# Nanobody variants against ribosomal protein uL23

The nanobody covered a surface of large ribosomal subunit protein uL23 from *Natranaerobius thermophilus* formed by a strand, loop and helix near the N-terminus, together with the C-terminal tail. All structures and outcomes here were model predictions, not measurements.

Target sequence: MDPRDVIIKPWITEQSTDQMEENKYTFVVAKDANKTQIKDAVQKLFGVKVKQVNTMNMKGKPKRLGIYQGKTPSWKKAIITLTDDSKAIDLFE

Starting nanobody: QLQLVESGGGLVQAGGSMRLSCAASRNIDDLPMGWHRQAPGKQRELVAKILKTVAEYADSVKGRFTISRDNTKNTVYLQMNSLKVEDTAVYYCAAYDQDIWRTYWGQGTQVTVSS

Structure prediction before any mutation:
Amino acid sequence: MDPRDVIIKPWITEQSTDQMEENKYTFVVAKDANKTQIKDAVQKLFGVKVKQVNTMNMKGKPKRLGIYQGKTPSWKKAIITLTDDSKAIDLFE
Amino acid sequence: QLQLVESGGGLVQAGGSMRLSCAASRNIDDLPMGWHRQAPGKQRELVAKILKTVAEYADSVKGRFTISRDNTKNTVYLQMNSLKVEDTAVYYCAAYDQDIWRTYWGQGTQVTVSS
Repeated sequence: MDPRDVIIKPWITEQSTDQMEENKYTFVVAKDANKTQIKDAVQKLFGVKVKQVNTMNMKGKPKRLGIYQGKTPSWKKAIITLTDDSKAIDLFE
Repeated sequence: QLQLVESGGGLVQAGGSMRLSCAASRNIDDLPMGWHRQAPGKQRELVAKILKTVAEYADSVKGRFTISRDNTKNTVYLQMNSLKVEDTAVYYCAAYDQDIWRTYWGQGTQVTVSS
């Protein structure tokens, strides 16, 4: 599976920005990706050493559109912890 | 398109202070913003980044540099205190658009710290 099909985009919030000081980086990933596929993809895309991958399935949020009610799509979140000797991921580059 | 223009660089003595500015051509309120630098013969490196009110710094500048933003002026600042000769570099402003996964860069401003 192409690494760009596994790692969809960075998930950048105030919390995930703060977690980068702990060598933790947060991504939206393919729903069917497992931790091994995510680890391999991050290492290939960014040239880094991954210590740990944590995943969470995120539920859609209720959303109003006029008189209709629905949900935003569910998605998979991955928090990537790098080894202490890894280079950092620079999401600007 | 987003254009970024850095200003405020120049020559400063070691131990001195300098403030860099990065003016954006449109609203940057929700964009991750960063300052990078490239010293002669070295790779460009992240110095500071900010998203809304959360700021992070490279270890080499912690306690000396402060990133801030003024959303009414679409401007990001880098306050540099206790400058060292090794801070000499071209400083670049960056803005990340996470909807298209693309970074916009300024052209850079030279900072030279003399002993």

Numbering is sequential along each chain, not by an antibody scheme. Every change was in the binder and was made to the best design so far.

## Step 1: p.Ala94Lys and p.Thr103Leu

Predicted affinity following p.Ala94Lys and p.Thr103Leu turned out far lower than the starting design's. Both CDR3 residues had touched target Phe92, with Thr103 hydrogen-bonding to its backbone. The variant had no reliable pose; a buried charge, a lost bond or both could have been responsible.

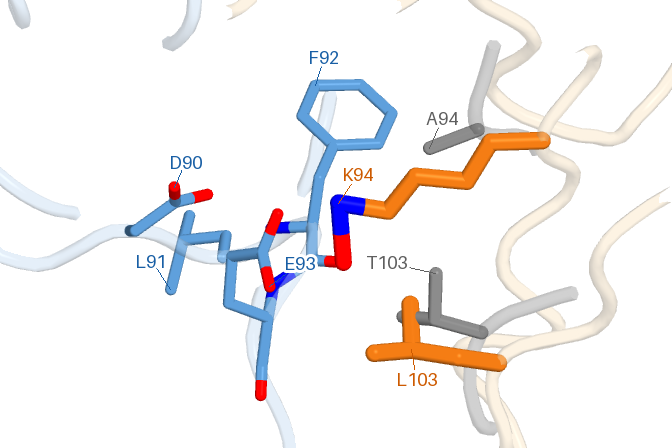
Changes p.Ala94Lys and p.Thr103Leu near target Asp90 to Glu93, with old side chains gray, new ones orange and target residues blue. Each close-up shows one of several predicted models, with close polar atoms joined by dashes; some don't hold up in repeat predictions, and the text doesn't count them.

## Step 2: p.Gln98Asp

The p.Gln98Asp variant seemed, in the model, to bind far less strongly than the best design so far. In CDR3, Gln98 had rested against target Ile12 and hydrogen-bonded to its backbone. Aspartate is shorter and cannot donate that bond, a plausible cause, although the new pose was uncertain.

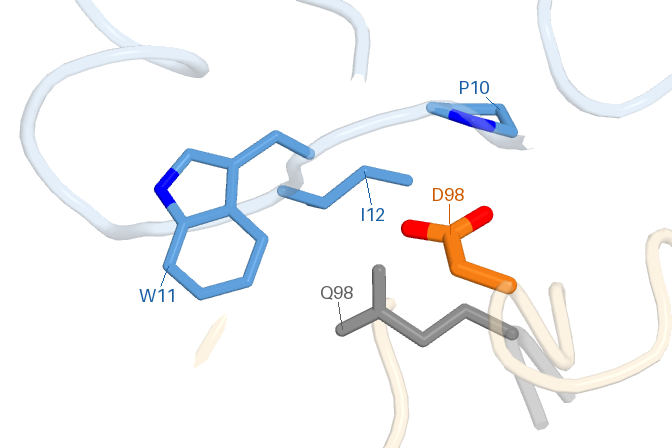
Change p.Gln98Asp, overlaid on the earlier pose, beside target Pro10, Trp11 and Ile12.

## Step 3: p.Glu56Tyr and p.Ala95Phe

Next came p.Glu56Tyr with p.Ala95Phe, giving a far looser predicted binder. CDR2's Glu56 had lain against target Glu21, while CDR3's Ala95 grazed target Phe92. Either aromatic ring may have been too bulky, but no dependable pose showed which.

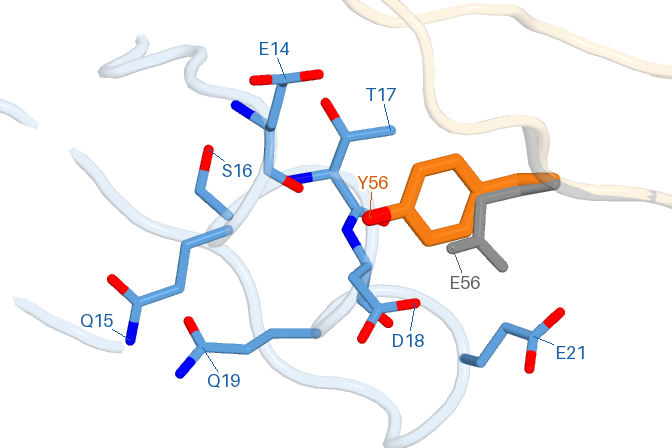
Change p.Glu56Tyr, overlaid on the earlier pose, near target Thr17, Asp18 and Glu21.

## Step 4: p.Leu51Tyr

The p.Leu51Tyr variant was expected to bind far more tightly, and the change was carried forward. In CDR2, tyrosine kept leucine's contacts with target Ile12 and Thr13 and added Glu14. Its larger ring probably covered the junction of loop and helix more fully. Binder Trp101 also gained contact with target Ile7.

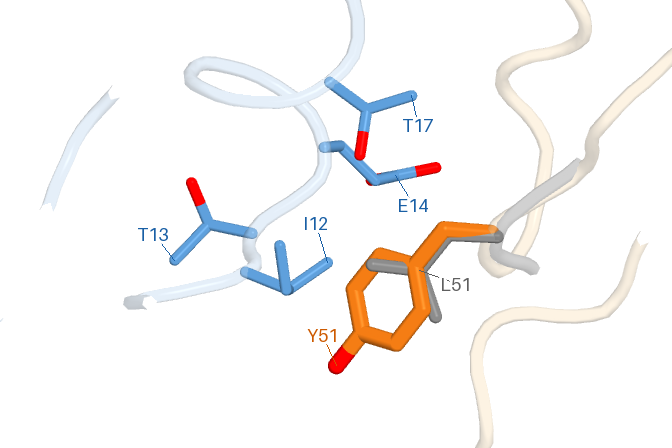
Change p.Leu51Tyr beside target Ile12, Thr13, Glu14 and Thr17.

## Step 5: p.Glu56Leu

Computed affinity following p.Glu56Leu turned out higher, and Leu56 joined Tyr51 in the best design so far. Glutamate had sat near the like charges of target Asp18 and Glu21, whereas leucine lay against Thr17, Met20 and Glu21 on that helix. This probably traded repulsion for nonpolar packing. Binder Tyr96 also reached target Leu91.

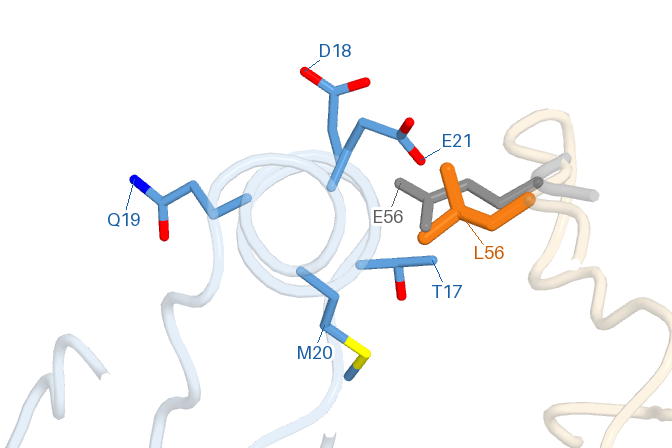
Change p.Glu56Leu beside target Thr17 to Glu21.

## Step 6: p.Asp99Glu

The p.Asp99Glu variant seemed, as modelled, to bind about as strongly as the best design so far, and was not kept. Either acid at this CDR3 position formed a salt bridge with target Lys9, so the extra length apparently added little. Binder Tyr96 gained contact with target Ile12 without evident benefit.

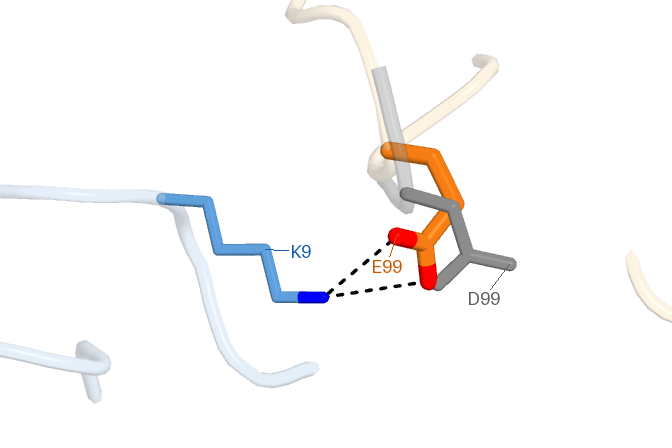
Change p.Asp99Glu beside target Lys9.

## Step 7: p.Gly34Lys

The change evaluated was p.Gly34Lys, and the result was a far looser predicted binder. In CDR1, glycine had only brushed target Phe92. Lysine pressed against it and formed a salt bridge with target Asp90, but binder His36, Leu46 and Lys49 all lost their packing against Phe92. The long side chain probably disrupted the pocket around that ring, outweighing the new bridge.

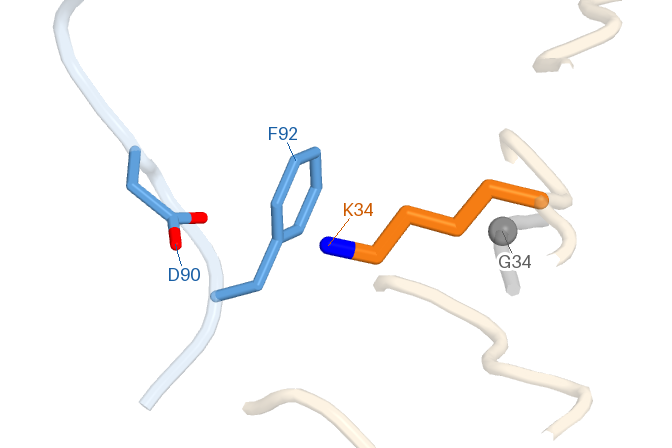
Change p.Gly34Lys beside target Asp90 and Phe92.

## Step 8: p.Asp99Ser and p.Trp101Pro

The variant with p.Asp99Ser and p.Trp101Pro was expected to bind about as well as the best design so far, and was not adopted. Asp99 had paired with target Lys9, and CDR3's Trp101 had covered target Ile7 to Pro10, Leu45 and Phe46. Neither replacement held a lasting contact, so the contacts did not explain the tolerance.

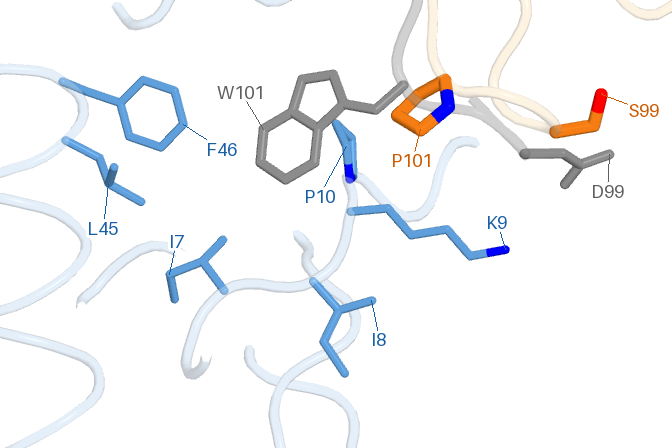
Changes p.Asp99Ser and p.Trp101Pro near target Ile7 to Pro10, Leu45 and Phe46.

## Step 9: p.Leu56Thr and p.Asp99Trp

Modelled affinity following p.Leu56Thr and p.Asp99Trp turned out lower. Thr56 still touched target Glu21 but lost Thr17 and Met20, while Trp99 merely skimmed target Lys9 in place of the salt bridge. This step alone could not separate the two losses.

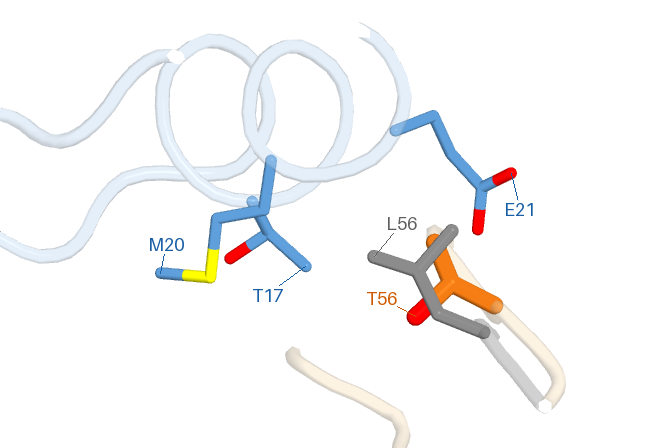
Change p.Leu56Thr beside target Thr17, Met20 and Glu21.

## Step 10: p.Leu56Ser and p.Tyr96Asp

With p.Leu56Ser and p.Tyr96Asp, predicted binding seemed far weaker, and the pose was uncertain. Leu56 had covered the target helix, and CDR3's Tyr96 had met target Pro10, Leu91 and Phe92. Small polar replacements probably suited these largely nonpolar contacts poorly.

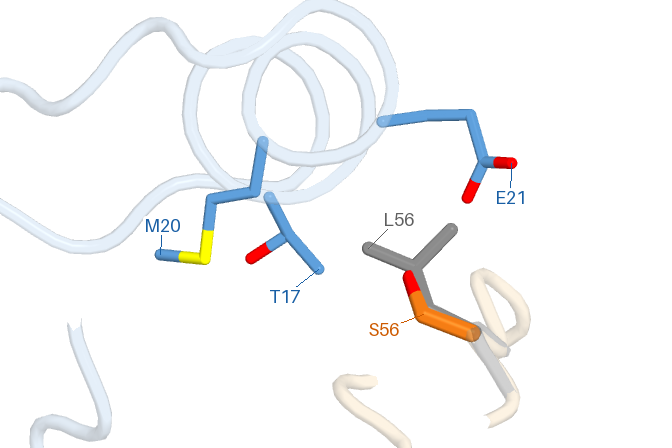
Change p.Leu56Ser, overlaid on the earlier pose, near target Thr17, Met20 and Glu21.

## Step 11: p.Val54Asn and p.Gln98Trp

This step evaluated p.Val54Asn with p.Gln98Trp, yielding a far looser predicted binder that could not be placed reliably. CDR2's Val54 had nestled against target Glu14, Thr17 and Asp18. Added polarity there, or a bulky ring where Gln98 bonded to target Ile12, may have been responsible.

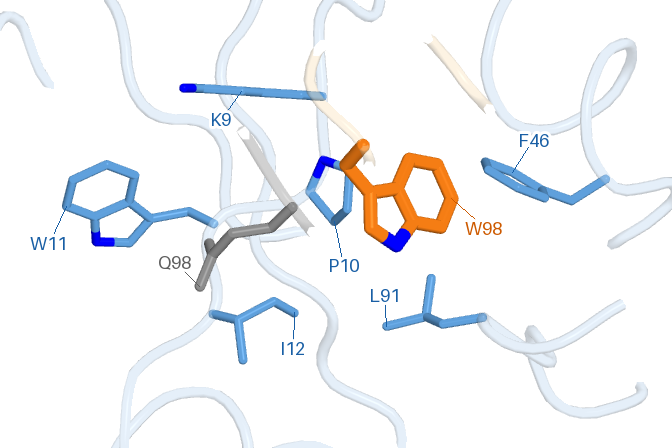
Change p.Gln98Trp near target Lys9 to Ile12, Phe46 and Leu91.

## Step 12: p.Leu56Thr

The p.Leu56Thr variant was expected to bind less tightly than the best design so far. Threonine again kept only target Glu21, suggesting that leucine's nonpolar reach to Thr17 and Met20 mattered. This change alone could therefore account for step 9.

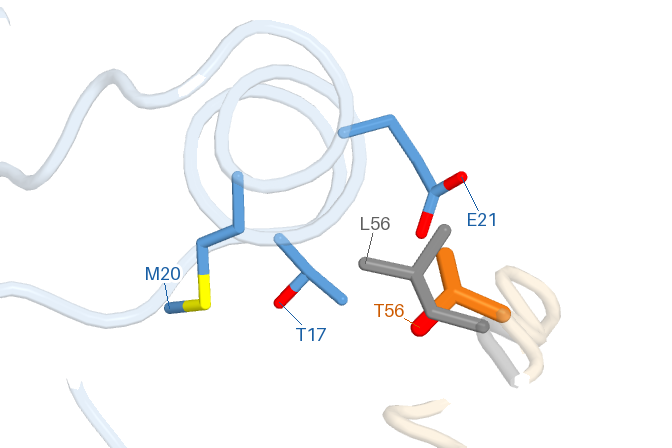
Change p.Leu56Thr with target Thr17, Met20 and Glu21.

## Step 13: p.Tyr51Ser and p.Trp101Met

Predicted affinity following p.Tyr51Ser and p.Trp101Met turned out far lower, with no trustworthy pose. Tyr51 had spanned target Ile12 to Glu14 and Thr17, while Trp101 covered the target strand. Given the tolerance in step 8, losing tyrosine was the likelier cause, though neither change was isolated.

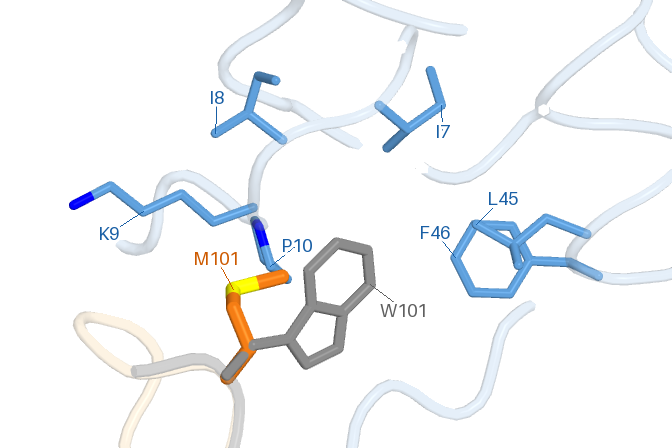
Change p.Trp101Met, overlaid on the earlier pose, near target Ile7 to Pro10, Leu45 and Phe46.

## Step 14: p.Tyr51His and p.Thr103Trp

The variant with p.Tyr51His and p.Thr103Trp seemed, in the model, to bind far less strongly, and its placement was unclear. The smaller, more polar histidine may have covered target Ile12 to Glu14 poorly, or tryptophan may have crowded target Phe92 where threonine had bonded.

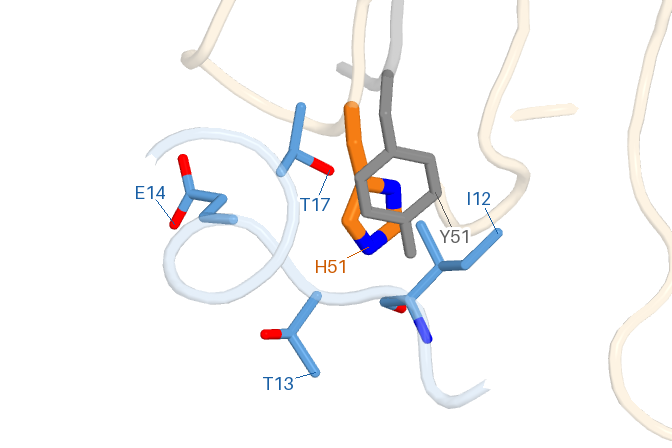
Change p.Tyr51His beside target Ile12, Thr13, Glu14 and Thr17.

## Step 15: p.Asp99Phe

Under evaluation was p.Asp99Phe, predicted to be about as tight a binder as the best design so far, which stayed in place. Phenylalanine gave up the salt bridge to target Lys9 and found no stable partner, suggesting that the bridge contributed little.

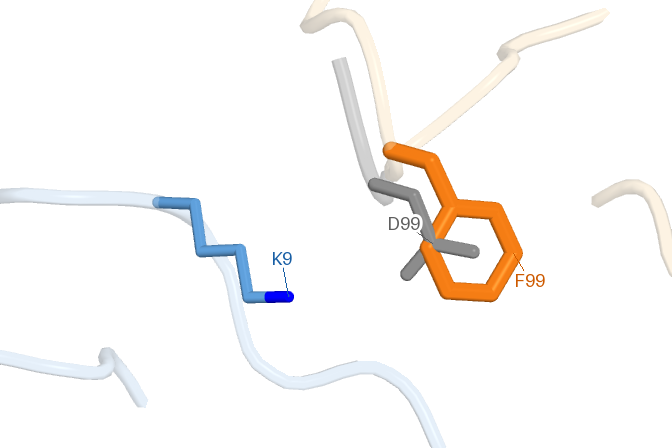
Change p.Asp99Phe beside target Lys9.

## Step 16: p.Thr53Tyr and p.Gln98Tyr

The variant with p.Thr53Tyr and p.Gln98Tyr was expected to bind far less tightly. CDR2's Thr53 had hydrogen-bonded to target Glu14, and Gln98 to the backbone of target Ile12. Large rings may not have fitted these close polar contacts, though no reliable pose emerged.

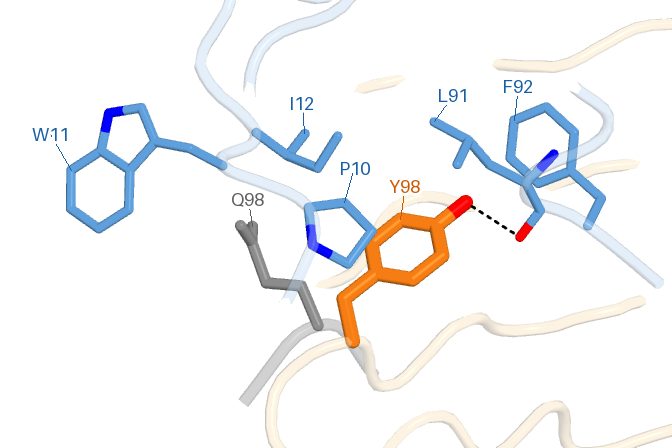
Change p.Gln98Tyr near target Pro10 to Ile12, Leu91 and Phe92.

## Step 17: p.Tyr51Asn

Computed affinity following p.Tyr51Asn turned out far lower, and the pose was uncertain. Small, polar asparagine presumably could not replace the ring lying across target Ile12, Thr13, Glu14 and Thr17. Here the effect of position 51 stood alone.

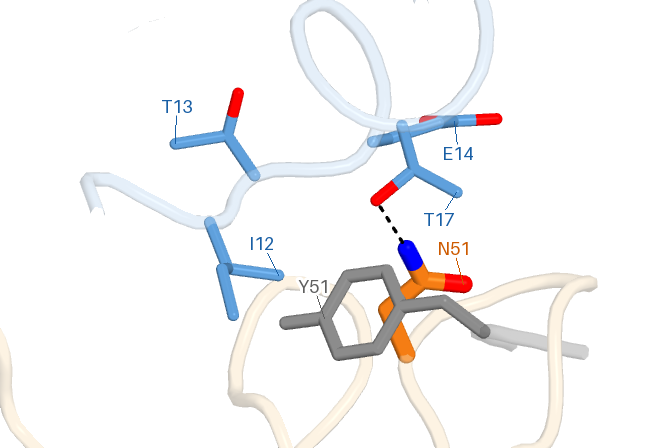
Change p.Tyr51Asn beside target Ile12, Thr13, Glu14 and Thr17.

## Step 18: p.Pro32Leu and p.Tyr96Leu

The pair evaluated was p.Pro32Leu with p.Tyr96Leu, giving a tighter predicted binder, and both were carried forward. In CDR1, Leu32 kept proline's contact with target Ile12 and added Phe92. Leu96 exchanged target Pro10 for Ile12 while keeping Leu91 and Phe92, and binder Lys49 met target Met20. Together the leucines probably filled the nonpolar space between target loop and tail better.

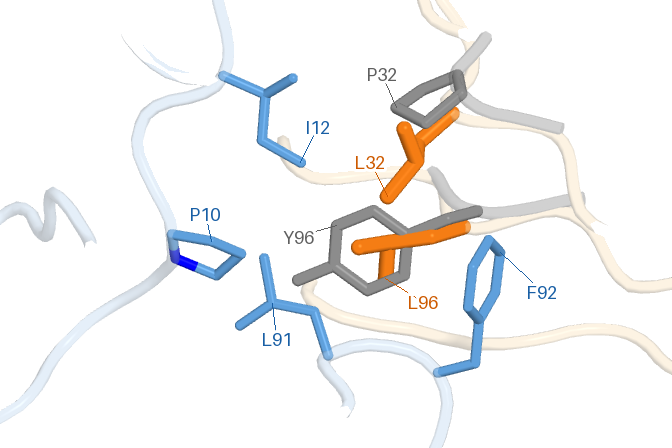
Changes p.Pro32Leu and p.Tyr96Leu near target Pro10, Ile12, Leu91 and Phe92.

## Step 19: p.Tyr51Phe and p.Ala55Pro

The variant with p.Tyr51Phe and p.Ala55Pro was expected to bind about as well as the best design so far, and was not kept. Phenylalanine preserved the packing but lacked the hydrogen bond that Tyr51 now made to the backbone of target Ile12, suggesting that the ring mattered more than the hydroxyl. Neither residue at CDR2 position 55 steadily touched the target, and binder Lys49 lost target Met20.

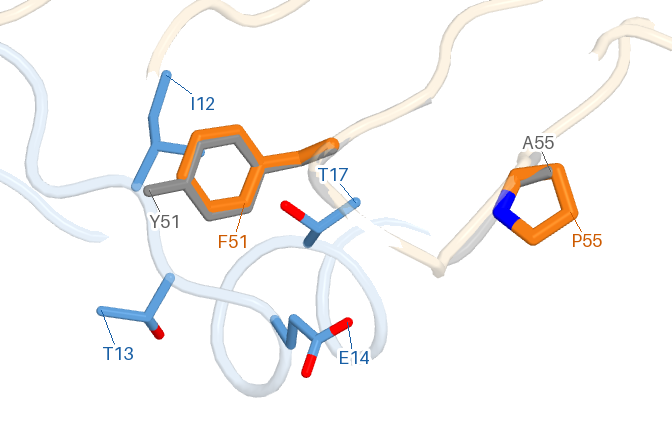
Changes p.Tyr51Phe and p.Ala55Pro with target Ile12, Thr13, Glu14 and Thr17.

## Combining p.Pro32Leu, p.Leu51Tyr, p.Glu56Leu and p.Tyr96Leu

The best design overall carried these four changes. It had a confidently modelled interface and was predicted to bind far more tightly than the start.

Final sequence: QLQLVESGGGLVQAGGSMRLSCAASRNIDDLLMGWHRQAPGKQRELVAKIYKTVALYADSVKGRFTISRDNTKNTVYLQMNSLKVEDTAVYYCAALDQDIWRTYWGQGTQVTVSS

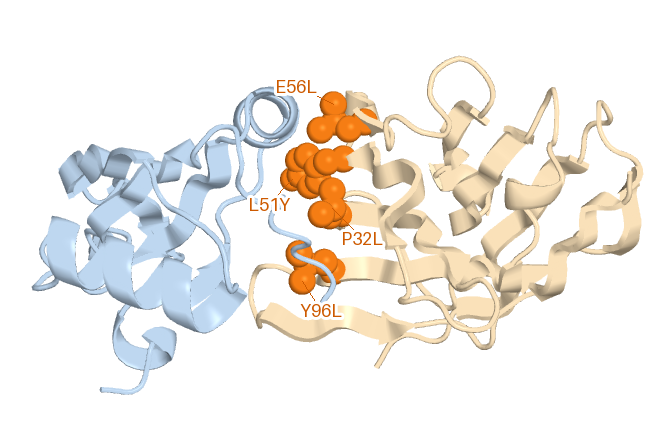
The whole final complex, with the target pale blue, the binder pale orange and side chains differing from the start as orange spheres.

## What this target wanted from a binder

The predictions favored nonpolar packing around target Ile12 and Phe92, supplied by binder Leu32 and Leu96 as a pair, with framework His36, Leu46 and Trp105 also lining Phe92. Toward the target helix, they favored tyrosine or possibly phenylalanine at binder position 51, and leucine over glutamate or threonine at 56.

They also favored keeping binder Gln98, probably for its bond to the target backbone. Thr53 and Thr103 made hydrogen bonds too, but were altered only in pairs. Position 99 was permissive, and Trp101 was dispensable in one pairing despite its broad contacts.

The predictions disfavored small polar residues at binder position 51, an acid facing target Asp18 and Glu21, and a long charged side chain at binder position 34, beside target Phe92.